# Designing a nanobody against cytochrome c

The target is cytochrome c from Gammaproteobacteria: MPAGRPFSMESLMRGARLYQEQCAQCHGPDAQGHPDWQNPQVTAAPPLNGTGNEWKRTKAELLNAILNGVTRDGVPVMPAWKGRLTQQEAEDVIAWFQALWPVDVYEKWHKANADAPTAPRS

The starting nanobody, numbered sequentially rather than by an antibody scheme: QVQLVESGGGLVQAGGSLKVSCAASGRPILLYTMAWFRQAPGKEREFVSGIGLFGSTKYADSVKGRFTISRDNTKNTVSLQMDSLKPEDTAVYYCAALRKPMTISPDEEEYDYWGQGTQVTVSS

The predicted pose of the binder on its target:
């Protein structure tokens, strides 16, 4: 059985618009990544549509990358959105691009994310 | 996996109007560019119209000004209003979905999901 995907039409539509405004310039309008993303000599944004490696990151890791940015070997490669997007808005963006993932990719991610060793009680 | 079911086809006189609709289930259509293709007997299937997530549109030259594509993401439907119909518009009309919500392609090979089609017949 396919795993249920959390969705709210409002969250997905907000995420879609925020993605186009904040992310698409680097990650592509269909989240397909920069054409050179696999070239090791170029700093280029990877796909977020499930065809690259980002589906292997937990929700917490994805959220951290958006809010705090990404630095590789001391060099910033993705800016931080803390202060420009709220946590909910970043989660809406994540929900949007995860919705593009093939069902089997999302199901693998969801199972791995739910099986994390320890989750805080809310 | 989205399932697409077309409806609204039928027989109409030349110069008349008809609206065909495509109901989607299983997945929200906001994840896709939606398009209409058509196939007349003995001809290759051809692009008619497409619509991206935020309402950008594309039309085949043969239907520009006569056909209007629309989408309703909350009802999970896409529609094609066909006005000033001609006998050459006679075809089976297919709804299709492409998992590139911002890219409208006229190339049928790019579309991942297809409905079974609805017949539109325009009599002289």
């Amino acid at each position: 059985m396919p795993a249920g995907r959390p969705f709210s039409m409002e969250s997905l539509m907000r995420g879609a618009r925020l993605y186009q405004e904040q992310c698409a310039q680097c990650h592509g309008p269909d989240a397909q990544g920069h054409p050179d993303w696999q070239n090791p000599q170029v700093t280029a944004a990877p796909p977020l549509n499930g065809t690259g490696n980002e589906w292997k990151r937990t929700k917490a890791e994805l959220l951290n990358a958006i809010l705090n940015g990404v630095t590789r070997d001391g060099v910033p490669v993705m800016p931080a959105w803390k202060g420009r997007l709220t946590q909910q808005e970043a989660e809406d963006v994540i929900a949007w691009f995860q919705a593009l993932w093939p069902v089997d990719v999302y199901e693998k991610w969801h199972k791995a994310n739910a099986d994390a060793p320890t989750a805080p009680r809310s | 996996q989205v399932q697409l079911v077309e409806s609204g086809g039928g027989l109409v006189q030349a110069g008349g109007s008809l609206k065909v609709s495509c109901a989607a289930s299983g997945r929200p259509i906001l994840l896709y560019t939606m398009a209409w293709f058509r196939q007349a007997p003995g001809k290759e299937r051809e692009f008619v119209s497409g619509i991206g997530l935020f309402g950008s549109t594309k039309y085949a030259d043969s239907v520009k000004g006569r056909f209007t594509i629309s989408r309703d993401n909350t009802k999970n439907t896409v529609s094609l209003q066909m006005d000033s119909l001609k006998p050459e518009d006679t075809a089976v009309y297919y709804c299709a979905a492409l998992r590139k919500p911002m890219t409208i392609s006229p190339d049928e090979e790019e579309y991942d999901y297809w409905g079974q089609g609805t017949q539109v017949t325009v009599s002289s």

All structures and binding changes here come from a computational model that judges predicted interfaces, not from measurement.

## CDR1 and the neighbouring loops

How does the nanobody respond to L30→N + F54→T + R99→H, one substitution in each CDR?

Result: Computed binding drops sharply, with no reliable pose. Binder L30 lay against target M9, L12 and M13, binder F54 against target A16 and R17, and binder R99 only grazed the target. Replacing hydrophobic side chains with polar ones may be the cause, but no substitution is isolated.

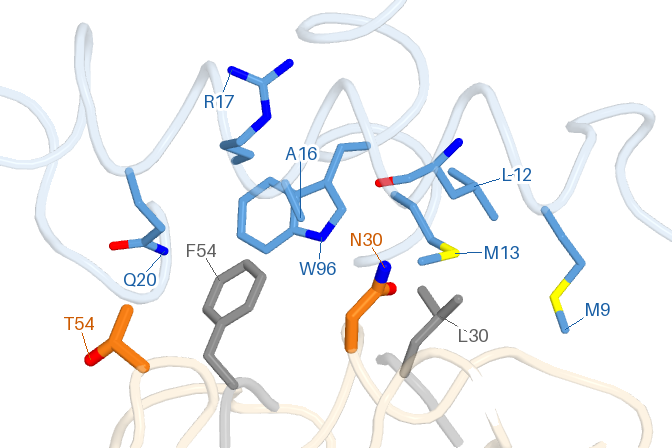
L30→N and F54→T near target M9, L12, M13, A16 and R17, with old side chains gray, new ones orange and target residues blue. In every panel, a dashed line is a polar contact in that particular model; the description keeps to bonds found in a majority of the models.

What does L30→E do alone?

Result: Predicted affinity is far lower, and the model cannot place the binder with confidence. Burying a charged glutamate against target M9, L12 and M13 is probably costly.

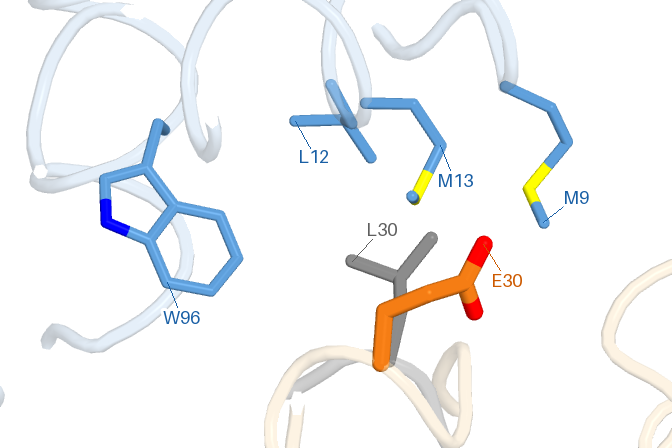
L30→E overlaid on the earlier pose, near target M9, L12, M13 and W96.

How does R27→N + L31→W, both in CDR1, compare?

Result: This mutant badly underperforms in silico and has no dependable pose. Binder R27 hydrogen-bonded to the backbone of target A99, which binder L31 also touched. Tryptophan may be too bulky here, though asparagine could contribute.

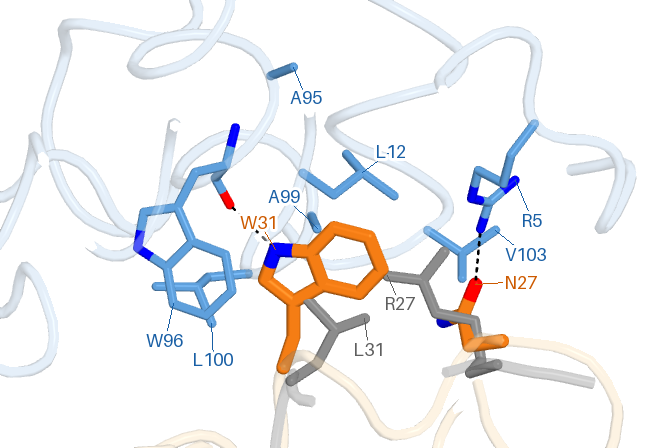
R27→N and L31→W near target R5, W96, A99 and L100.

And R27→S?

Result: Computed binding goes up, making this the incumbent. Binder R27 sat near the like-charged target R5, while serine makes no lasting contact. Binder R99 takes over the hydrogen bond to target A99, and binder M102 gains packing on target D30. Charge relief is an incomplete explanation, since R99 now approaches R5 itself.

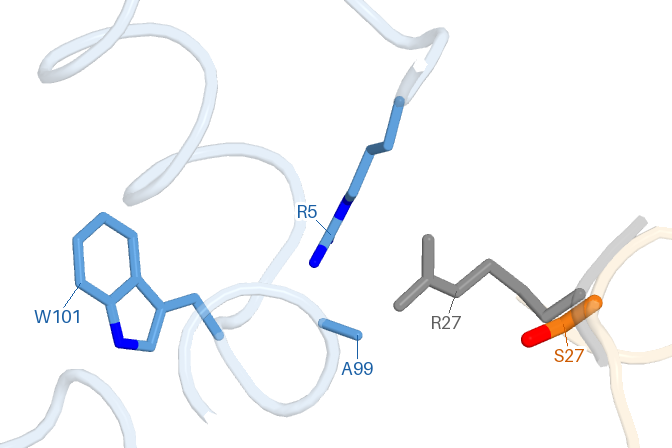
R27→S near target R5, A99 and W101.

What follows from L31→Y + L53→F + M102→N, spanning all three CDRs?

Result: The mutant is predicted to bind far worse, without a convincing pose. Binder L31 and L53 flanked target W96, and binder M102 lay across target Q20, P29 and D30. Two added rings may crowd W96, or the methionine may be missed.

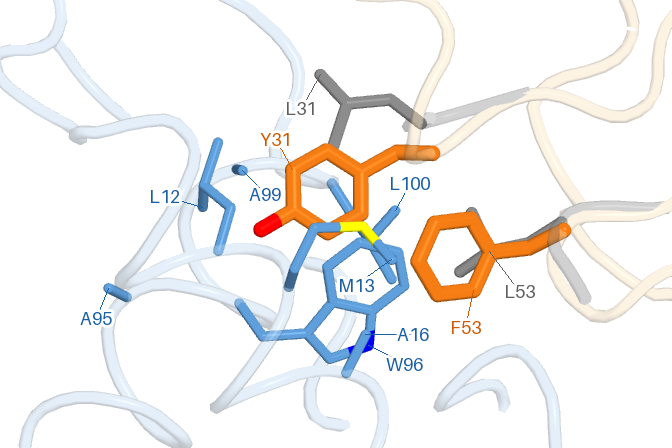
L31→Y and L53→F overlaid on the earlier pose, near target M13, W96 and A99.

What about P28→L + L30→I in CDR1 + T57→A in CDR2?

Result: The trio is expected to enhance affinity and becomes the incumbent. Binder L28 settles against target M9, which proline only brushed. Binder I30 keeps target L12 and M13 but gives up M9 and W96, and binder F54 loses target Q20. Position 57 makes no steady contact either way. Better coverage of the hydrophobic patch may help, but the credit cannot be divided.

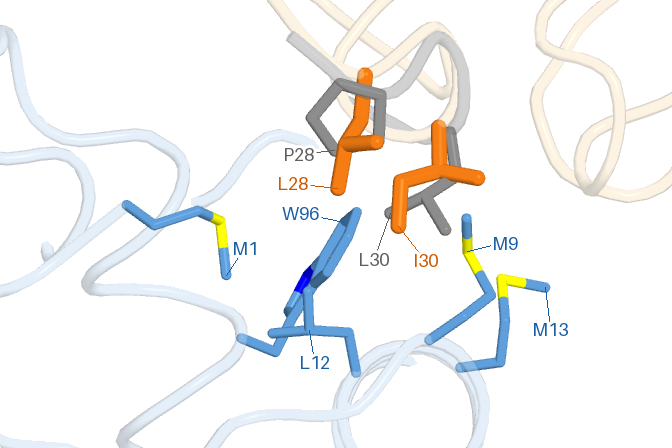
P28→L and L30→I near target M9, L12, M13 and W96.

## CDR2 and the target's helices

How does the conservative L53→M fare?

Result: Predicted affinity falls steeply. Leucine bridged target M13 and W96, whereas methionine touches M13 and A16. Binder I30 also loses target L12 and binder L31 loses W96, although binder P101 gains target D30. Leucine's shape seems to support the surrounding packing.

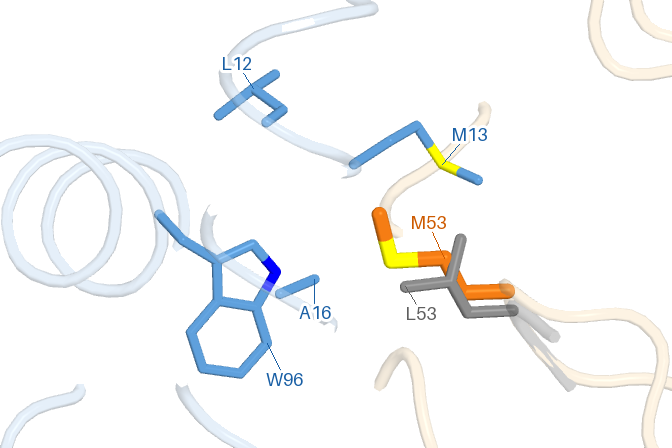
L53→M near target L12, M13, A16 and W96.

What if leucine and isoleucine trade places, in I30→L + L53→I?

Result: The swap is expected to reduce affinity greatly. Binder L30 regains target W96, and CDR3 adds contacts with target L100 and D30, but binder I53 loses target M13. Since leucine served at 30 earlier, isoleucine's branching near the backbone at 53 is the likelier problem.

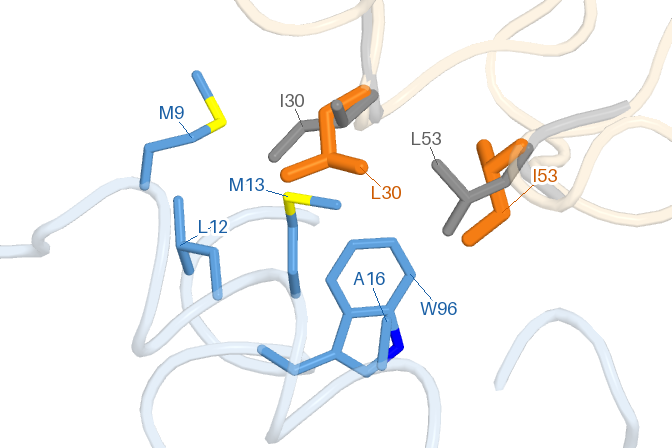
I30→L and L53→I near target L12, M13 and W96.

## CDR3 and CDR2 around target W96

What does P101→F do in CDR3?

Result: Computed binding goes down. Phenylalanine keeps proline's contacts with target W96 and L100, adds Y19, P29 and D30, and forms a backbone hydrogen bond to D30. These gains do not explain the decline; perhaps proline's rigidity holds the loop in shape.

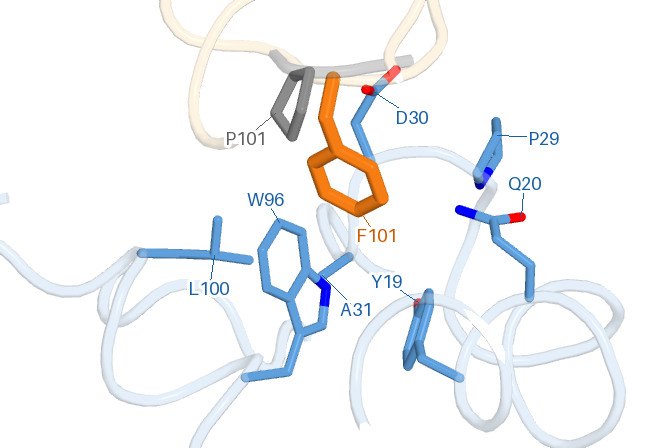
P101→F near target Y19, P29, D30, W96 and L100.

How does L53→W compare with the incumbent?

Result: It underperforms by a wide margin in silico, and no trustworthy pose emerges. The large indole probably cannot fit where leucine nestled against target M13 and W96.

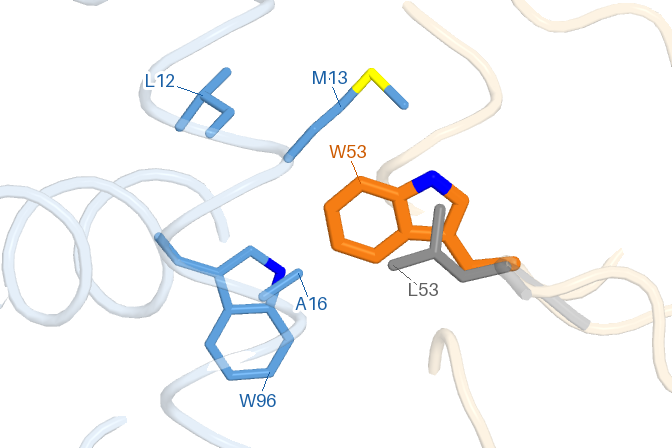
L53→W near target M13, A16 and W96.

What comes of L31→F in CDR1 + P101→T?

Result: Predicted affinity is much lower. Binder F31 adds target L12 to W96 and A99. Binder T101 keeps W96 and hydrogen-bonds to target D30, but loses target L100. Lost hydrophobic packing, a looser loop or the bulkier ring could each be responsible.

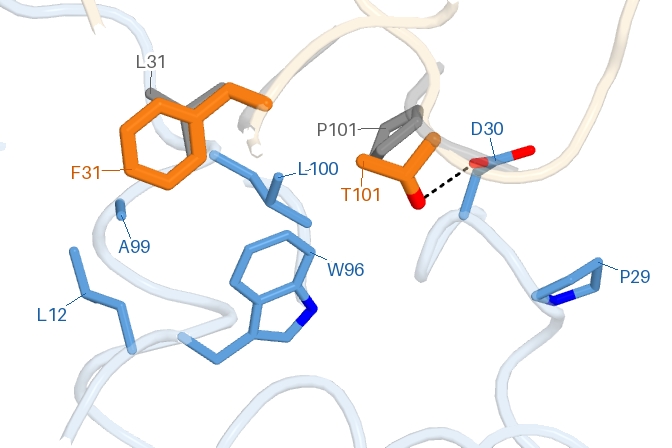
L31→F and P101→T near target L12, D30, W96, A99 and L100.

What happens with K100→A + M102→S in CDR3?

Result: Computed binding plunges. Binder A100 touches target L100 instead of D30, and binder S102 loses methionine's hold on target Q20, P29 and D30. The nanobody shifts, gaining CDR1 contacts while binder L31, L53 and F54 each lose one. The two long side chains together appear to anchor the pose.

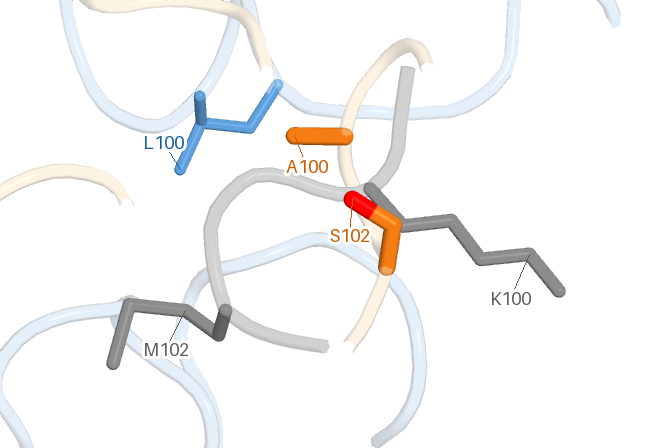
K100→A and M102→S near target L100, with the old binder overlaid on the new pose.

## The CDR2 and CDR3 loops across the site

What is the effect of F54→L in CDR2?

Result: The mutant is predicted to bind worse. Phenylalanine spanned target M13, A16 and R17, while leucine touches only Q20. A broad ring seems to cover this helix better.

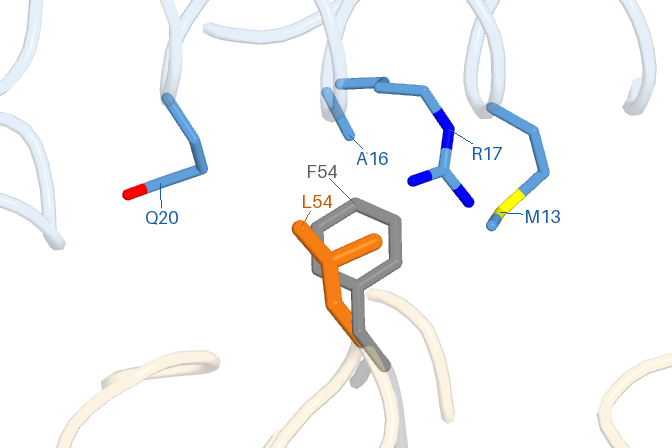
F54→L near target M13, A16, R17 and Q20.

And K100→R in CDR3?

Result: Predicted affinity is essentially unchanged, so the incumbent stays. Both side chains rest against target D30, and either long, positive residue plausibly suits this acidic neighbour.

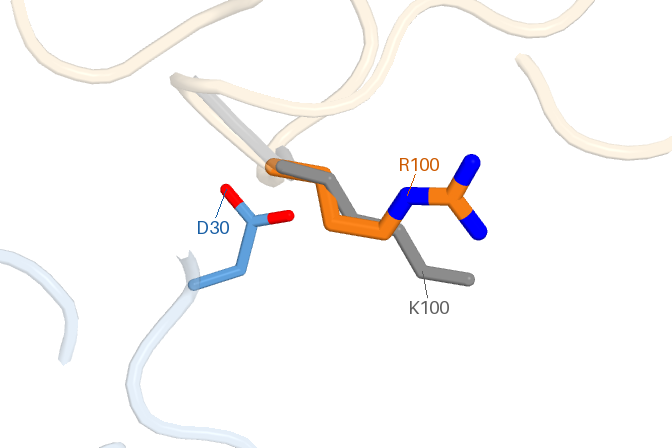
K100→R beside target D30.

How does L31→N + P101→Y turn out?

Result: Computed binding goes down heavily, leaving no credible pose. Binder L31 touched target W96 and A99, and binder P101 touched W96 and L100. Disturbing both neighbours of that tryptophan may be too much, though their effects cannot be separated.

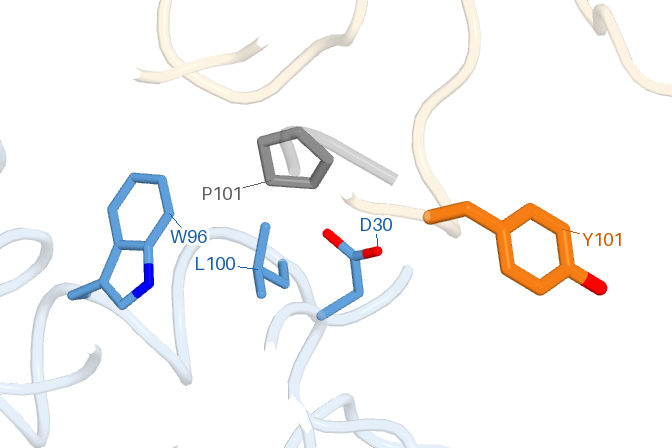
P101→Y overlaid on the earlier pose, near target D30, W96 and L100.

What do G52→R + S56→K bring to CDR2?

Result: The pair outperforms the incumbent in silico and replaces it. Neither position holds a steady target contact before or after, so contacts do not explain the gain. Loop shape or longer-range electrostatics might.

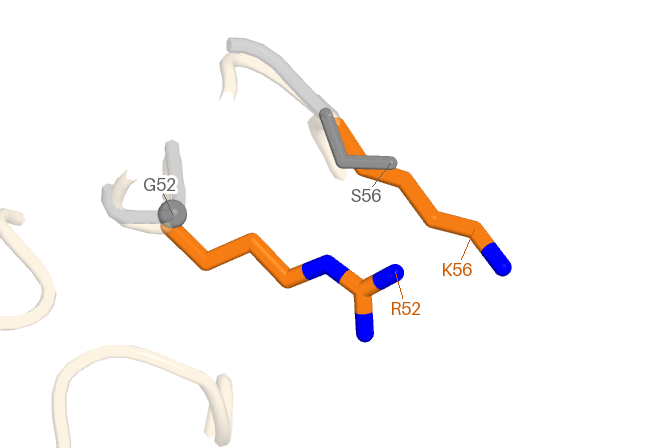
G52→R and S56→K, with no target residue close enough to be drawn.

How does L53→D + P101→G fare?

Result: This mutant is expected to reduce affinity drastically, and its pose is uncertain. Aspartate puts charge where leucine met target M13 and W96, while glycine removes proline's stiffness and its packing on W96 and L100. Either could be damaging.

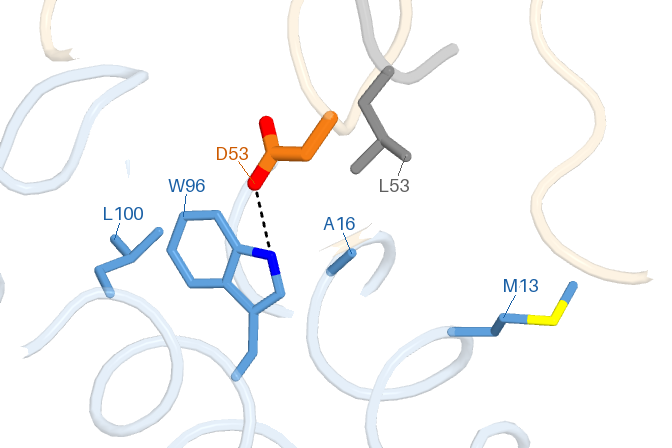
L53→D near target M13, A16, W96 and L100.

## The interface as a whole

The best design carries R27→S + P28→L + L30→I + G52→R + S56→K + T57→A. It has a confidently modelled interface and is predicted to bind far better than the start.

Its sequence is: QVQLVESGGGLVQAGGSLKVSCAASGSLIILYTMAWFRQAPGKEREFVSGIRLFGKAKYADSVKGRFTISRDNTKNTVSLQMDSLKPEDTAVYYCAALRKPMTISPDEEEYDYWGQGTQVTVSS

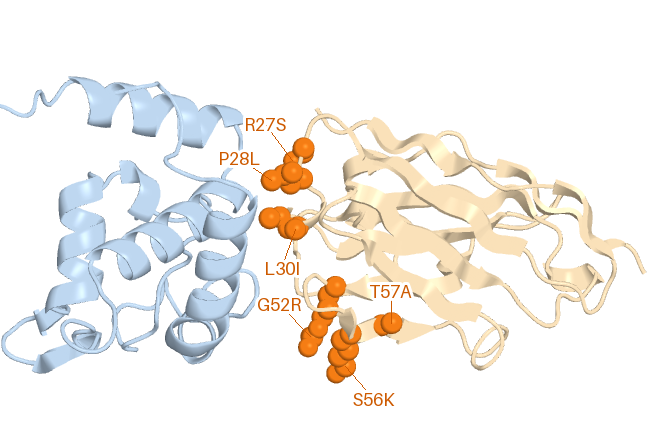
The final complex, with the target pale blue, the binder pale orange and side chains that differ from the start as orange spheres.

The predictions favor a closely fitted hydrophobic surface over target L12, M13, A16, W96 and A99. On the binder, that means isoleucine or leucine at 30, leucine at 53 and phenylalanine at 54. Leucine also looks safest at 31, although it was only ever changed alongside other residues.

In CDR3, they favor proline at 101 against target W96 and L100, lysine or arginine at 100 beside target D30, and keeping methionine at 102 over target Q20 and P29. Binder M102 and T103 hydrogen-bond to D30, and binder R99 to the backbone of target A99. At the margins, serine is preferred to arginine at binder position 27, and R52 with K56 helps as a pair.

The predictions argue against putting charge on the hydrophobic patch, reshaping binder L53, enlarging binder P101 and shortening binder K100 and M102 together. Extra contacts alone do not guarantee higher predicted affinity.